# Editing a nanobody against a Chryseobacterium DUF2185 protein

The target is a DUF2185 domain-containing protein from Chryseobacterium, possibly just one domain of it.

Target sequence: MNNLNREEYSMALEGWIMAKQDIKRIAELFPVNYVFNLSPEQVQWLKKNNSNKEFCVEIGVVKGQLTMILCPLDEKGTKVAVGEFPYCAFEVLENDLKLTEVQTYTIVKNALLSKDMRKIDNDSDMFFPITSQPIMEQDKAVNSIESWQNNGQDWFYAQYKEDKGRNIFNKFYVPSEKICHSDSDLSFVCSFGLKYSEIYQKQLPALIFIAFHKNLGNGESVETISNTYDYAKPCPPICRIPGEEY

Starting nanobody, numbered sequentially along the chain: QVQLQESGGGLVQAGGSLRLSCAASGGTFSRLDMGWFRQAPGKEREFVAASSRSGGYTYYADSVRGRFTISRDNAKNTVYLEMNSLKPEDTAVYYCAADSRGFLLSDSADSYDFWGQGTQVTVSS

Backbone model:
């Protein structure tokens, strides 16, 4: 598991702060078709240390590579004091991702057993759950990723034109339910996305966490054989602690 | 495989105007940052102009800023270079280039992975 000590952690965060002041350095840090890979070991470390509905990932630079540093939160949403700083390097996606989405149907069969213990009716209804959540979630996640590949460049240029890069994200808040409370042994592929924010009335970056149920293969429920997706929210502008956007 | 074909070169008097076109095929044009480079005899290839894949951002060499305009039409898979107030020192072979792998615009020839064959522009005094 890739780890930073406290001094390396501080340098990684400072490296990102310095890099976002210079659009040419951003160009070197954000090659197309790169992802973060979150290992099952790192997921277990988060489960052990995180006590909040969210955890945080902080953006850093280690050895000239963009990194995602794991930052568990306590029940109050404050950073947990940890002795190590696990991280994921931004690396080329070497193989196509095969995404699976499973739909389920409910068939209702009704019968009446009379008081004299006889079956009177053989009535059956077919009914489908009227939800496309798995399909909609996959489509939304993929569209967000494609939008970043097509238009994330424009987002960066806008930040430099408007505010000299000051509003470029430092960290993302990630829903912890799937990562920290799942019974399954999970890994994640994490990609930047671009997602419209109704609150801010503009496109904002996101991190899209795609869950994989790997190597333990005998899923008996729909959720254990279907990929799931979480959207991480950027800070800035979507921050949890007043003043932390600095 | 992306293929690029320039057109519109020719002979023009100093102070004149010329419009170059570069048609792209064999790829996804909307994922390409497009650039123009030029090379005069005996000189190294130099950057002229670049357009982001959306067309929303452009970048120009200092020697052409204010005189040349890069534009693109993603529906026609074509990038243009409008050259005005031409000078004899603009005489060169002009090359269209595409960058499929970089996230942001580049003025370095090394960043461009597809190239056209070039079109000659000659500016007489």
């Amino acid at each position: 598991m890739n780890n930073l000590n406290r001094e390396e952690y501080s340098m990684a965060l400072e490296g990102w702060i310095m890099a976002k002041q210079d659009i040419k350095r951003i160009a070197e840090l954000f090659p197309v078709n790169y992802v973060f890979n979150l290992s099952p070991e790192q997921v277990q470390w988060l489960k052990k240390n995180n006590s909040n509905k969210e955890f945080c990932v902080e953006i850093g630079v280690v050895k000239g590579q963009l990194t995602m540093i794991l930052c568990p939160l306590d029940e109050k949403g404050t950073k947990v004091a940890v002795g190590e700083f696990p991280y994921c390097a931004f690396e080329v996606l070497e193989n196509d991702l095969k995404l699976t989405e499973v739909q389920t149907y409910t068939i209702v069969k009704n019968a009446l057993l009379s008081k004299d213990m006889r079956k009177i009716d053989n009535d059956s209804d077919m009914f489908f759950p009227i939800t496309s959540q798995p399909i909609m979630e996959q489509d939304k996640a993929v569209n967000s990723i494609e939008s970043w590949q097509n238009n994330g460049q424009d987002w960066f240029y806008a930040q430099y034109k408007e505010d000299k890069g000051r509003n470029i994200f430092n960290k993302f808040y990630v829903p912890s339910e799937k990562i920290c409370h799942s019974d399954s042994d999970l890994s994640f592929v994490c990609s930047f996305g671009l997602k419209y924010s109704e609150i801010y009335q503009k496109q904002l970056p996101a991190l899209i966490f795609i869950a994989f149920h790997k190597n333990l293969g005998n899923g008996e429920s729909v959720e254990t054989i279907s990929n799931t997706y979480d959207y991480a929210k950027p800070c800035p502008p979507i921050c949890r602690i007043p003043g932390e956007e600095y | 495989q992306v293929q690029l074909q320039e057109s519109g070169g020719g002979l023009v008097q100093a102070g004149g105007s010329l419009r170059l076109s570069c048609a792209a095929s064999g790829g996804t044009f909307s994922r390409l940052d497009m650039g123009w480079f030029r090379q005069a005899p005996g000189k190294e290839r130099e950057f002229v102009a670049a357009s982001s894949r959306s067309g929303g951002y452009t970048y120009y060499a200092d020697s052409v800023r204010g005189r040349f305009t890069i534009s693109r039409d993603n529906a026609k898979n074509t990038v243009y270079l409008e050259m005005n107030s031409l000078k004899p020192e603009d005489t060169a072979v002009y090359y269209c280039a595409a960058d499929s792998r970089g996230f942001l615009l580049s003025d370095s020839a090394d960043s461009y992975d597809f190239w056209g064959q070039g079109t000659q522009v000659t500016v007489s005094s």

Every structure and outcome described here is a computational prediction, not a measurement.

## F29V/F103W

The starting binder has no reliably placed contacts. What happens if its Phe29 in CDR1 shrinks to valine and its Phe103 in CDR3 grows to tryptophan?

The variant ranks worse and is set aside. Its placement is also uncertain, so no contact explains the result.

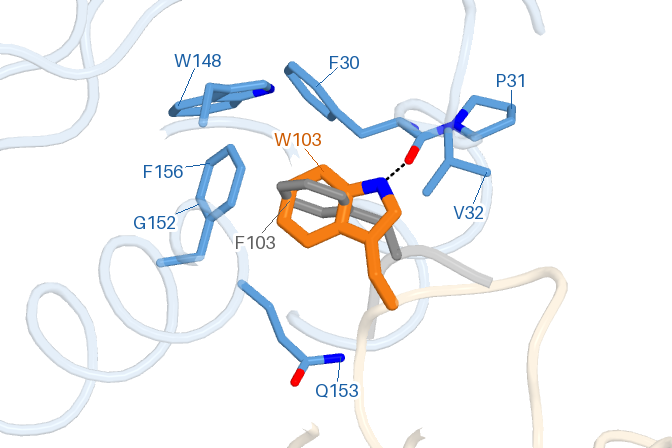
F103W near target Phe30, Trp148 and Phe156, with the old side chain gray, the new one orange and target residues blue. Throughout, dashed lines are the polar contacts of just the one model drawn; a bond that most other predictions lack is treated as absent in the text.

## S100F/F103H/L105P

Binder Ser100, Phe103 and Leu105, all in CDR3, have no established partners. How do phenylalanine, histidine and proline fare in their places?

By the model, this variant is less likely to bind. It finds no dependable pose either, leaving the cause unknown, and the starting sequence remains the working design.

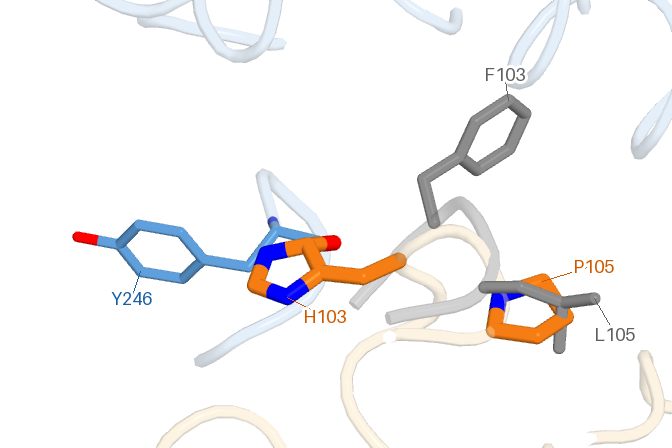
F103H and L105P with target Tyr246, the old binder laid onto the new pose.

## S52T/G102M

Binder Ser52 in CDR2 and Gly102 in CDR3 also lack defined contacts. What comes of giving them larger side chains, threonine and methionine?

The pair is predicted to be beneficial and becomes the working design. A credible pose emerges, with Thr52 against the target's Gln153 and Tyr157, and Met102 against its Ala27. Both replacements add nonpolar surface that may help seat the loops, though their shares cannot be separated.

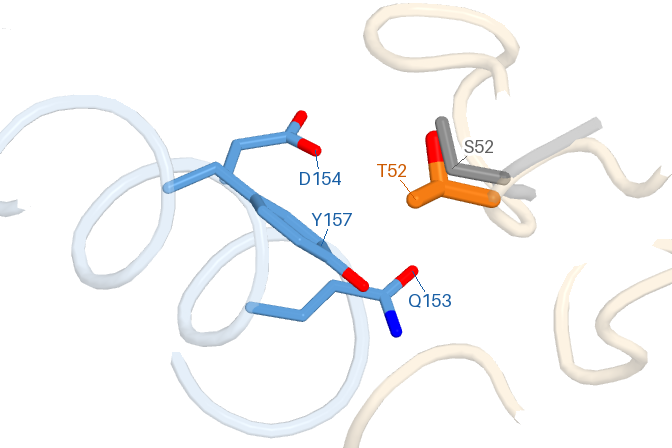
S52T beside target Gln153, Asp154 and Tyr157.

## T52D/S54D/F103V

In CDR2, binder Thr52 rests on target Gln153 and Tyr157, and Ser54 hydrogen-bonds to target Asp154. Binder Phe103 nestles among the target's Phe30, Trp148, Gly152, Gln153 and Phe156, with a backbone hydrogen bond to Gln153. What do two aspartates and a valine do here?

They bring a large predicted loss and are discarded. The model can no longer place the binder with confidence. The aspartates may repel Asp154, and valine may underfill the aromatic pocket; either could be responsible.

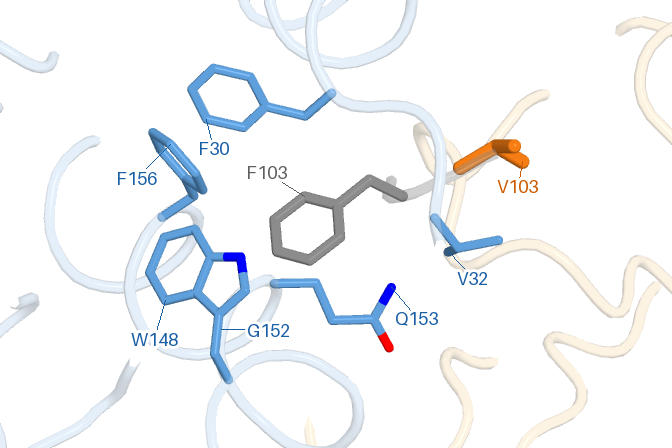
F103V among target Phe30, Trp148 and Phe156, the variant laid onto the earlier pose.

## L104G

Binder Leu104 in CDR3 touches the target's Ile23, Ile26, Ala27, Gln153, Phe156 and Tyr157. What if glycine removes that side chain?

The variant ranks worse, so leucine stays. The pose becomes uncertain, suggesting that this working design relies on the leucine's hydrophobic packing or on the stiffer backbone it provides.

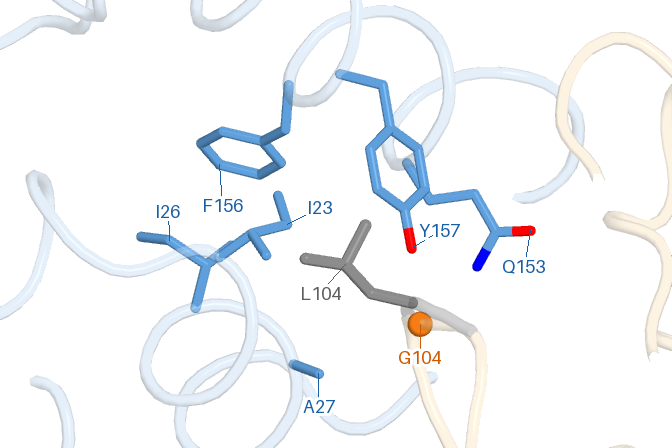
L104G near target Ile23, Ile26, Ala27, Phe156 and Tyr157.

## D33N/S54T

Binder Asp33 in CDR1 hydrogen-bonds to target Gln153, as binder Ser54 does to target Asp154. What follows from neutralizing the first and adding a methyl group to the second?

The replacements are predicted to boost binding, and both are kept. Asn33 and Thr54 preserve those hydrogen bonds, while binder Arg53 stops packing on Gln153. Shedding a negative charge near an acidic patch may help, as may a more constrained hydroxyl, but the contacts do not decide the matter.

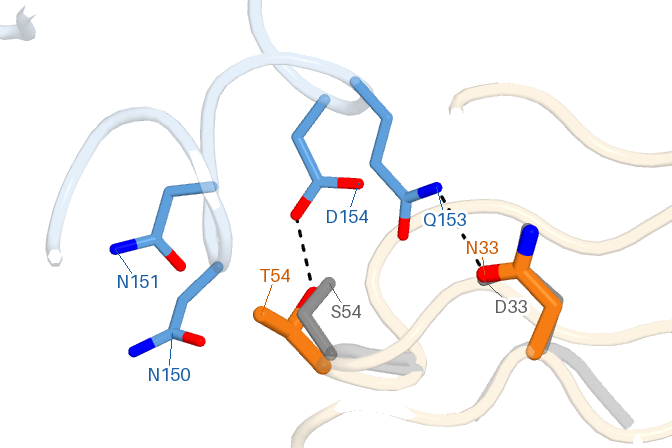
S54T and D33N with target Asn150, Asn151, Gln153 and Asp154.

## F103W

Binder Phe103 lies among target Phe30, Val32, Trp148, Gly152, Gln153 and Phe156, and its backbone bonds to Gln153. How does tryptophan fare as the only replacement?

It is predicted to be strongly deleterious, and phenylalanine is retained. No trustworthy pose remains. The pocket probably fits a single ring closely and cannot accommodate the broader indole.

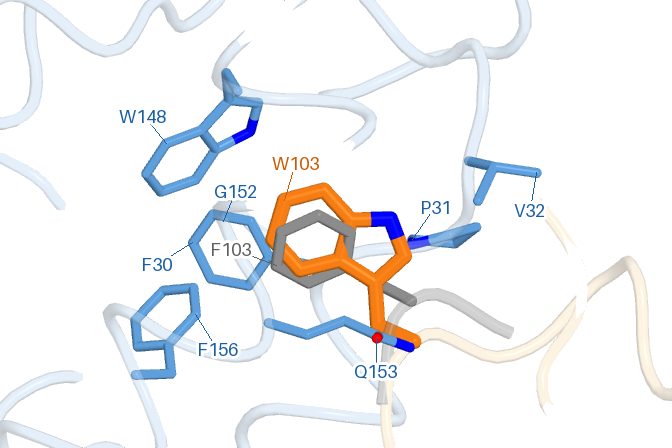
F103W among target Phe30, Val32, Trp148 and Phe156.

## N33T

Binder Asn33 hydrogen-bonds to target Gln153. What happens with threonine, another small polar residue?

The variant ranks far worse and is dropped, with no well-defined pose. Aspartate and asparagine both make this bond through an atom farther from the backbone than threonine's hydroxyl, so reach and shape probably matter more than polarity alone.

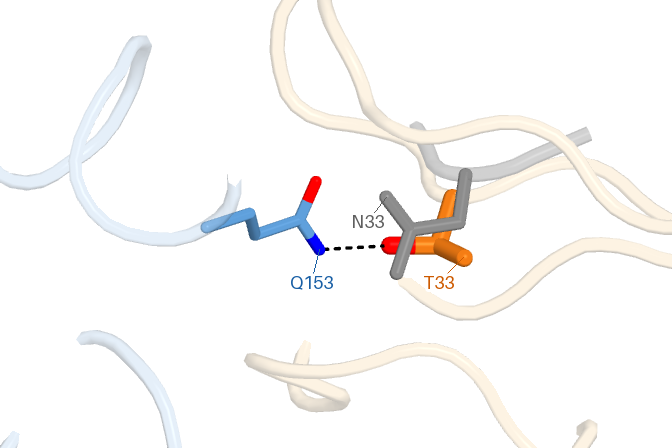
N33T beside target Gln153.

## T52A

Binder Thr52 packs against target Gln153 and Tyr157 and, in this working design, hydrogen-bonds to Asp154. What does trimming it to alanine do?

The result is a predicted loss, so threonine stays. Alanine only grazes Gln153 and Tyr157 and has no hydroxyl for Asp154. Binder Tyr57 also loses contact with target Asp154, and binder Phe103 with target Val32, suggesting that threonine helps seat the wider interface.

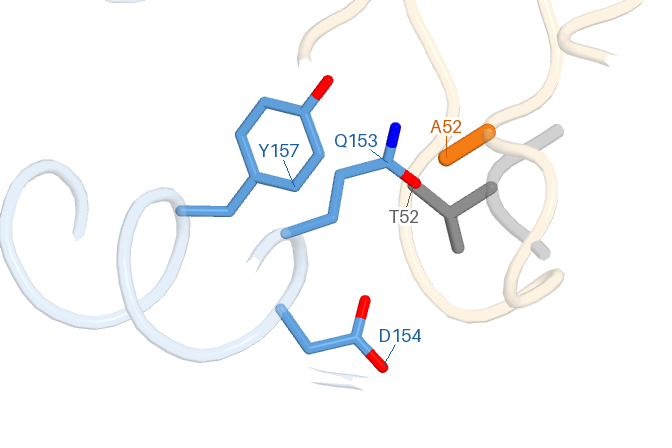
T52A with target Gln153, Asp154 and Tyr157.

## T52D/L105I

Binder Thr52 contacts target Gln153, Asp154 and Tyr157, while binder Leu105 meets Tyr157 through packing and a backbone hydrogen bond. How do aspartate and isoleucine compare?

The model finds the variant much less likely to bind, and it is not kept. Its pose is unresolved. Repulsion between Asp52 and target Asp154 would fit both variants carrying T52D, but neither isolates it, and isoleucine's branching could also disturb CDR3.

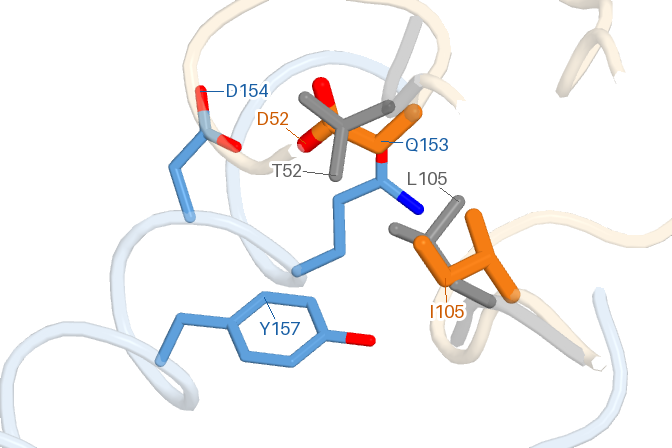
T52D and L105I near target Gln153, Asp154 and Tyr157, the variant laid onto the earlier pose.

## Y57K

Binder Tyr57 in CDR2 lies against target Asp154 and Tyr157. What if lysine puts a positive charge there?

This is predicted to diminish binding sharply, and tyrosine remains. The binder no longer has a clear placement. Any attraction to Asp154 apparently fails to make up for losing a flat ring that packs against both target residues.

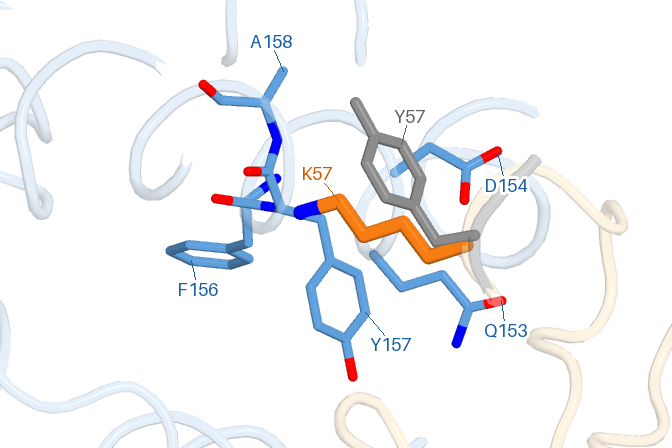
Y57K near target Asp154, Tyr157 and Ala158, the variant laid onto the earlier pose.

## L104G

With Asn33 and Thr54 in the working design, binder Leu104 touches target Ile23, Ile26, Ala27, Gln153 and Tyr157. What does glycine do in this setting?

This time it is a predicted gain and is carried forward. The Gly104 backbone hydrogen-bonds to target Gln153, which loses its bonds to the backbones of binder Arg53 and Phe103. Phe103 instead bonds backbone to backbone with target Ala27. Binder Thr54 gains packing on target Asp154, and binder Leu105 loses its packing on target Tyr157.

Glycine probably lets CDR3 settle differently. Only D33N/S54T separates this variant from the earlier L104G, so that pair may steady the binder enough to make the leucine dispensable.

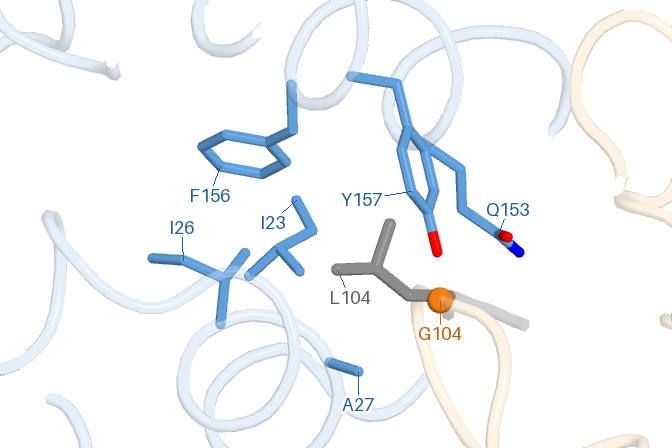
L104G with target Ile23, Ile26, Ala27, Gln153 and Tyr157.

## R53N/G56S/D113N

In CDR2, binder Arg53 bonds to the backbone of target Gln149 and packs on Asn150, while Gly56 just brushes target Asp154. Binder Asp113 in CDR3 has no consistent partner. What is the effect of asparagine, serine and asparagine, respectively?

The variant ranks better and becomes the working design. Asn53 hydrogen-bonds to the backbone of target Asn150, and binder Leu105 regains its packing on target Tyr157. Ser56 still only skims Asp154, and Asn113 makes no lasting contact. The shorter side chain at 53 may fit more neatly, but no replacement can be credited alone.

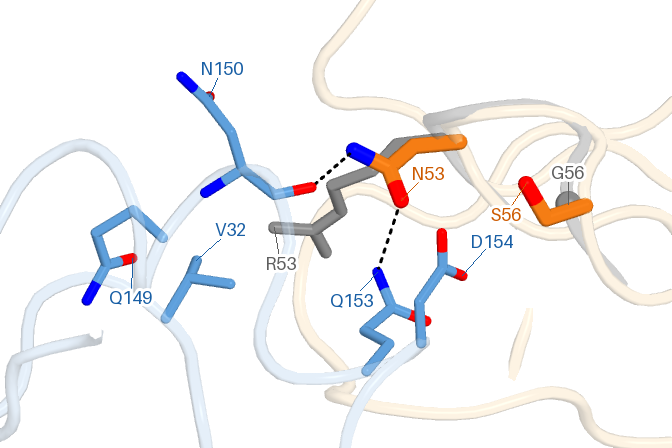
R53N and G56S near target Gln149, Asn150, Gln153 and Asp154.

## N53R/R101S/F103Y

Binder Asn53 bonds to the backbone of target Asn150, binder Arg101 pairs backbones with target Val32, and binder Phe103 fills the pocket around target Phe30, Trp148 and Phe156. What do arginine, serine and tyrosine do in their places?

The predicted loss is large, the pose becomes unreliable, and all three are discarded. Arginine is tolerated at 53 in earlier designs, which casts more suspicion on the others. Tyrosine's hydroxyl may crowd the pocket, or serine may alter the loop's shape.

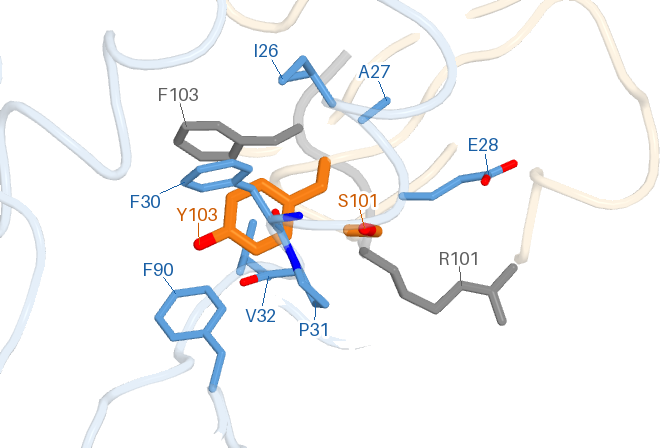
F103Y and R101S near target Ala27, Phe30 and Val32, the variant laid onto the earlier pose.

## S56N

Binder Ser56 makes only glancing contact with target Asp154. What changes with the longer asparagine?

It is predicted to boost binding and joins the working design. Asn56 hydrogen-bonds to Asp154, while binder Thr52 gives up its own bond to that residue. The amide probably reaches the carboxylate at a better distance or angle, making the exchange worthwhile.

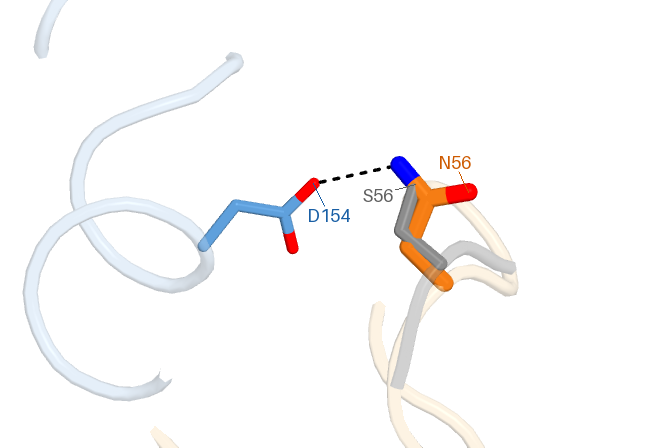
S56N beside target Asp154.

## N33S/T54P/N56G

Binder Asn33 hydrogen-bonds to target Gln153. Binder Thr54 and Asn56 both bond to target Asp154, and Thr54 also packs against it. How do serine, proline and glycine fare?

The variant ranks much worse and is set aside, without a convincing pose. Proline and glycine have no side-chain donors for Asp154, and serine, like threonine, may fall short of Gln153. The individual costs are unknown.

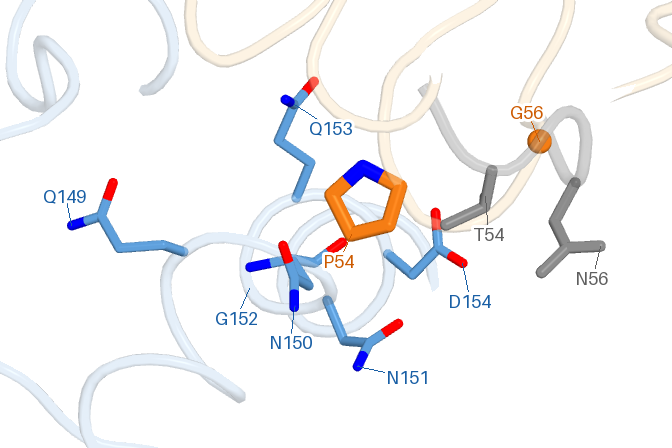
T54P and N56G near target Asn150, Gln153 and Asp154, the variant laid onto the earlier pose.

## N33H/Y57F/F103L

Binder Asn33 bonds to target Gln153, and binder Tyr57 leans on target Asp154 and Tyr157. Binder Phe103 occupies the aromatic pocket and pairs backbones with target Ala27. What results from histidine, phenylalanine and leucine?

The combination is predicted to be strongly deleterious and is not adopted. His33 touches Gln153 without a hydrogen bond, and Leu103 trades the pocket and the Ala27 bond for contact with target Pro31. Phe57 keeps tyrosine's contacts and adds target Ala158, making it the least likely cause.

Nearby, binder Met102 shifts from Ala27 to target Val32 and bonds through its backbone to Gln153, while Gly104 loses its Gln153 bond. Binder Thr52 regains its Asp154 bond. These new contacts apparently cannot offset the lost pocket packing and hydrogen bonds.

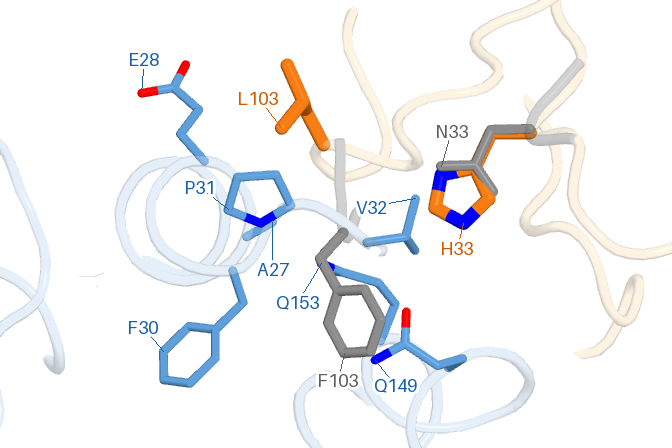
F103L and N33H with target Ala27, Phe30, Pro31, Val32 and Gln153.

## The resulting design

The best design carries D33N/S52T/R53N/S54T/G56N/G102M/L104G/D113N. It ranks far better than the start, and its interface is predicted with confidence.

Final sequence: QVQLQESGGGLVQAGGSLRLSCAASGGTFSRLNMGWFRQAPGKEREFVAASTNTGNYTYYADSVRGRFTISRDNAKNTVYLEMNSLKPEDTAVYYCAADSRMFGLSDSADSYNFWGQGTQVTVSS

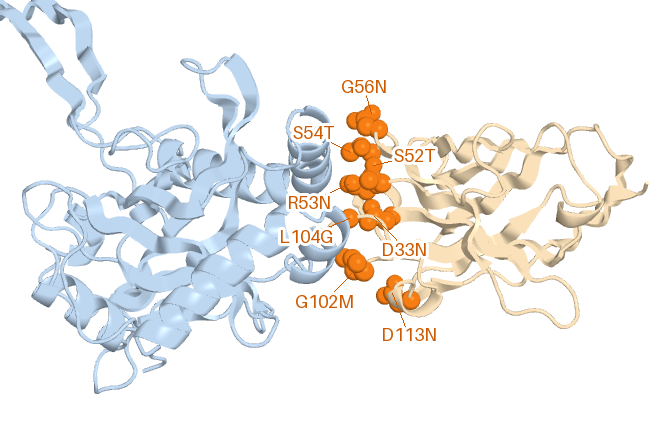
The final complex, with the target pale blue, the binder pale orange and side chains that differ from the start as orange spheres.

## What the predictions favor

The target's pocket of Phe30, Val32, Trp148, Gly152, Gln153 and Phe156 favors phenylalanine at binder position 103. Tryptophan ranks far worse alone, and every combination replacing this ring also ranks worse. Around it, the backbones of binder residues 101, 103, 104 and 105 bond to target Val32, Ala27, Gln153 and Tyr157, respectively. Binder Met102 covers target Ala27 and Glu28, and binder Asp107 forms a salt bridge with target Lys24. Glycine at 104 is favored only after D33N/S54T.

The target's helical stretch from Asn150 to Tyr157 favors mostly neutral hydrogen-bonding partners: binder Asn33 for Gln153, Thr54 and Asn56 for Asp154, and Asn53 for the Asn150 backbone, with Arg31 also bonding to Asn150. Target Tyr157 is best matched by threonine at 52, an aromatic ring at 57 and leucine at 105.

The predictions argue against threonine at 33, alanine at 52 and lysine at 57. Aspartate facing target Asp154 and removal of that residue's hydrogen-bond donors also look unfavorable, though both appear only in combined replacements.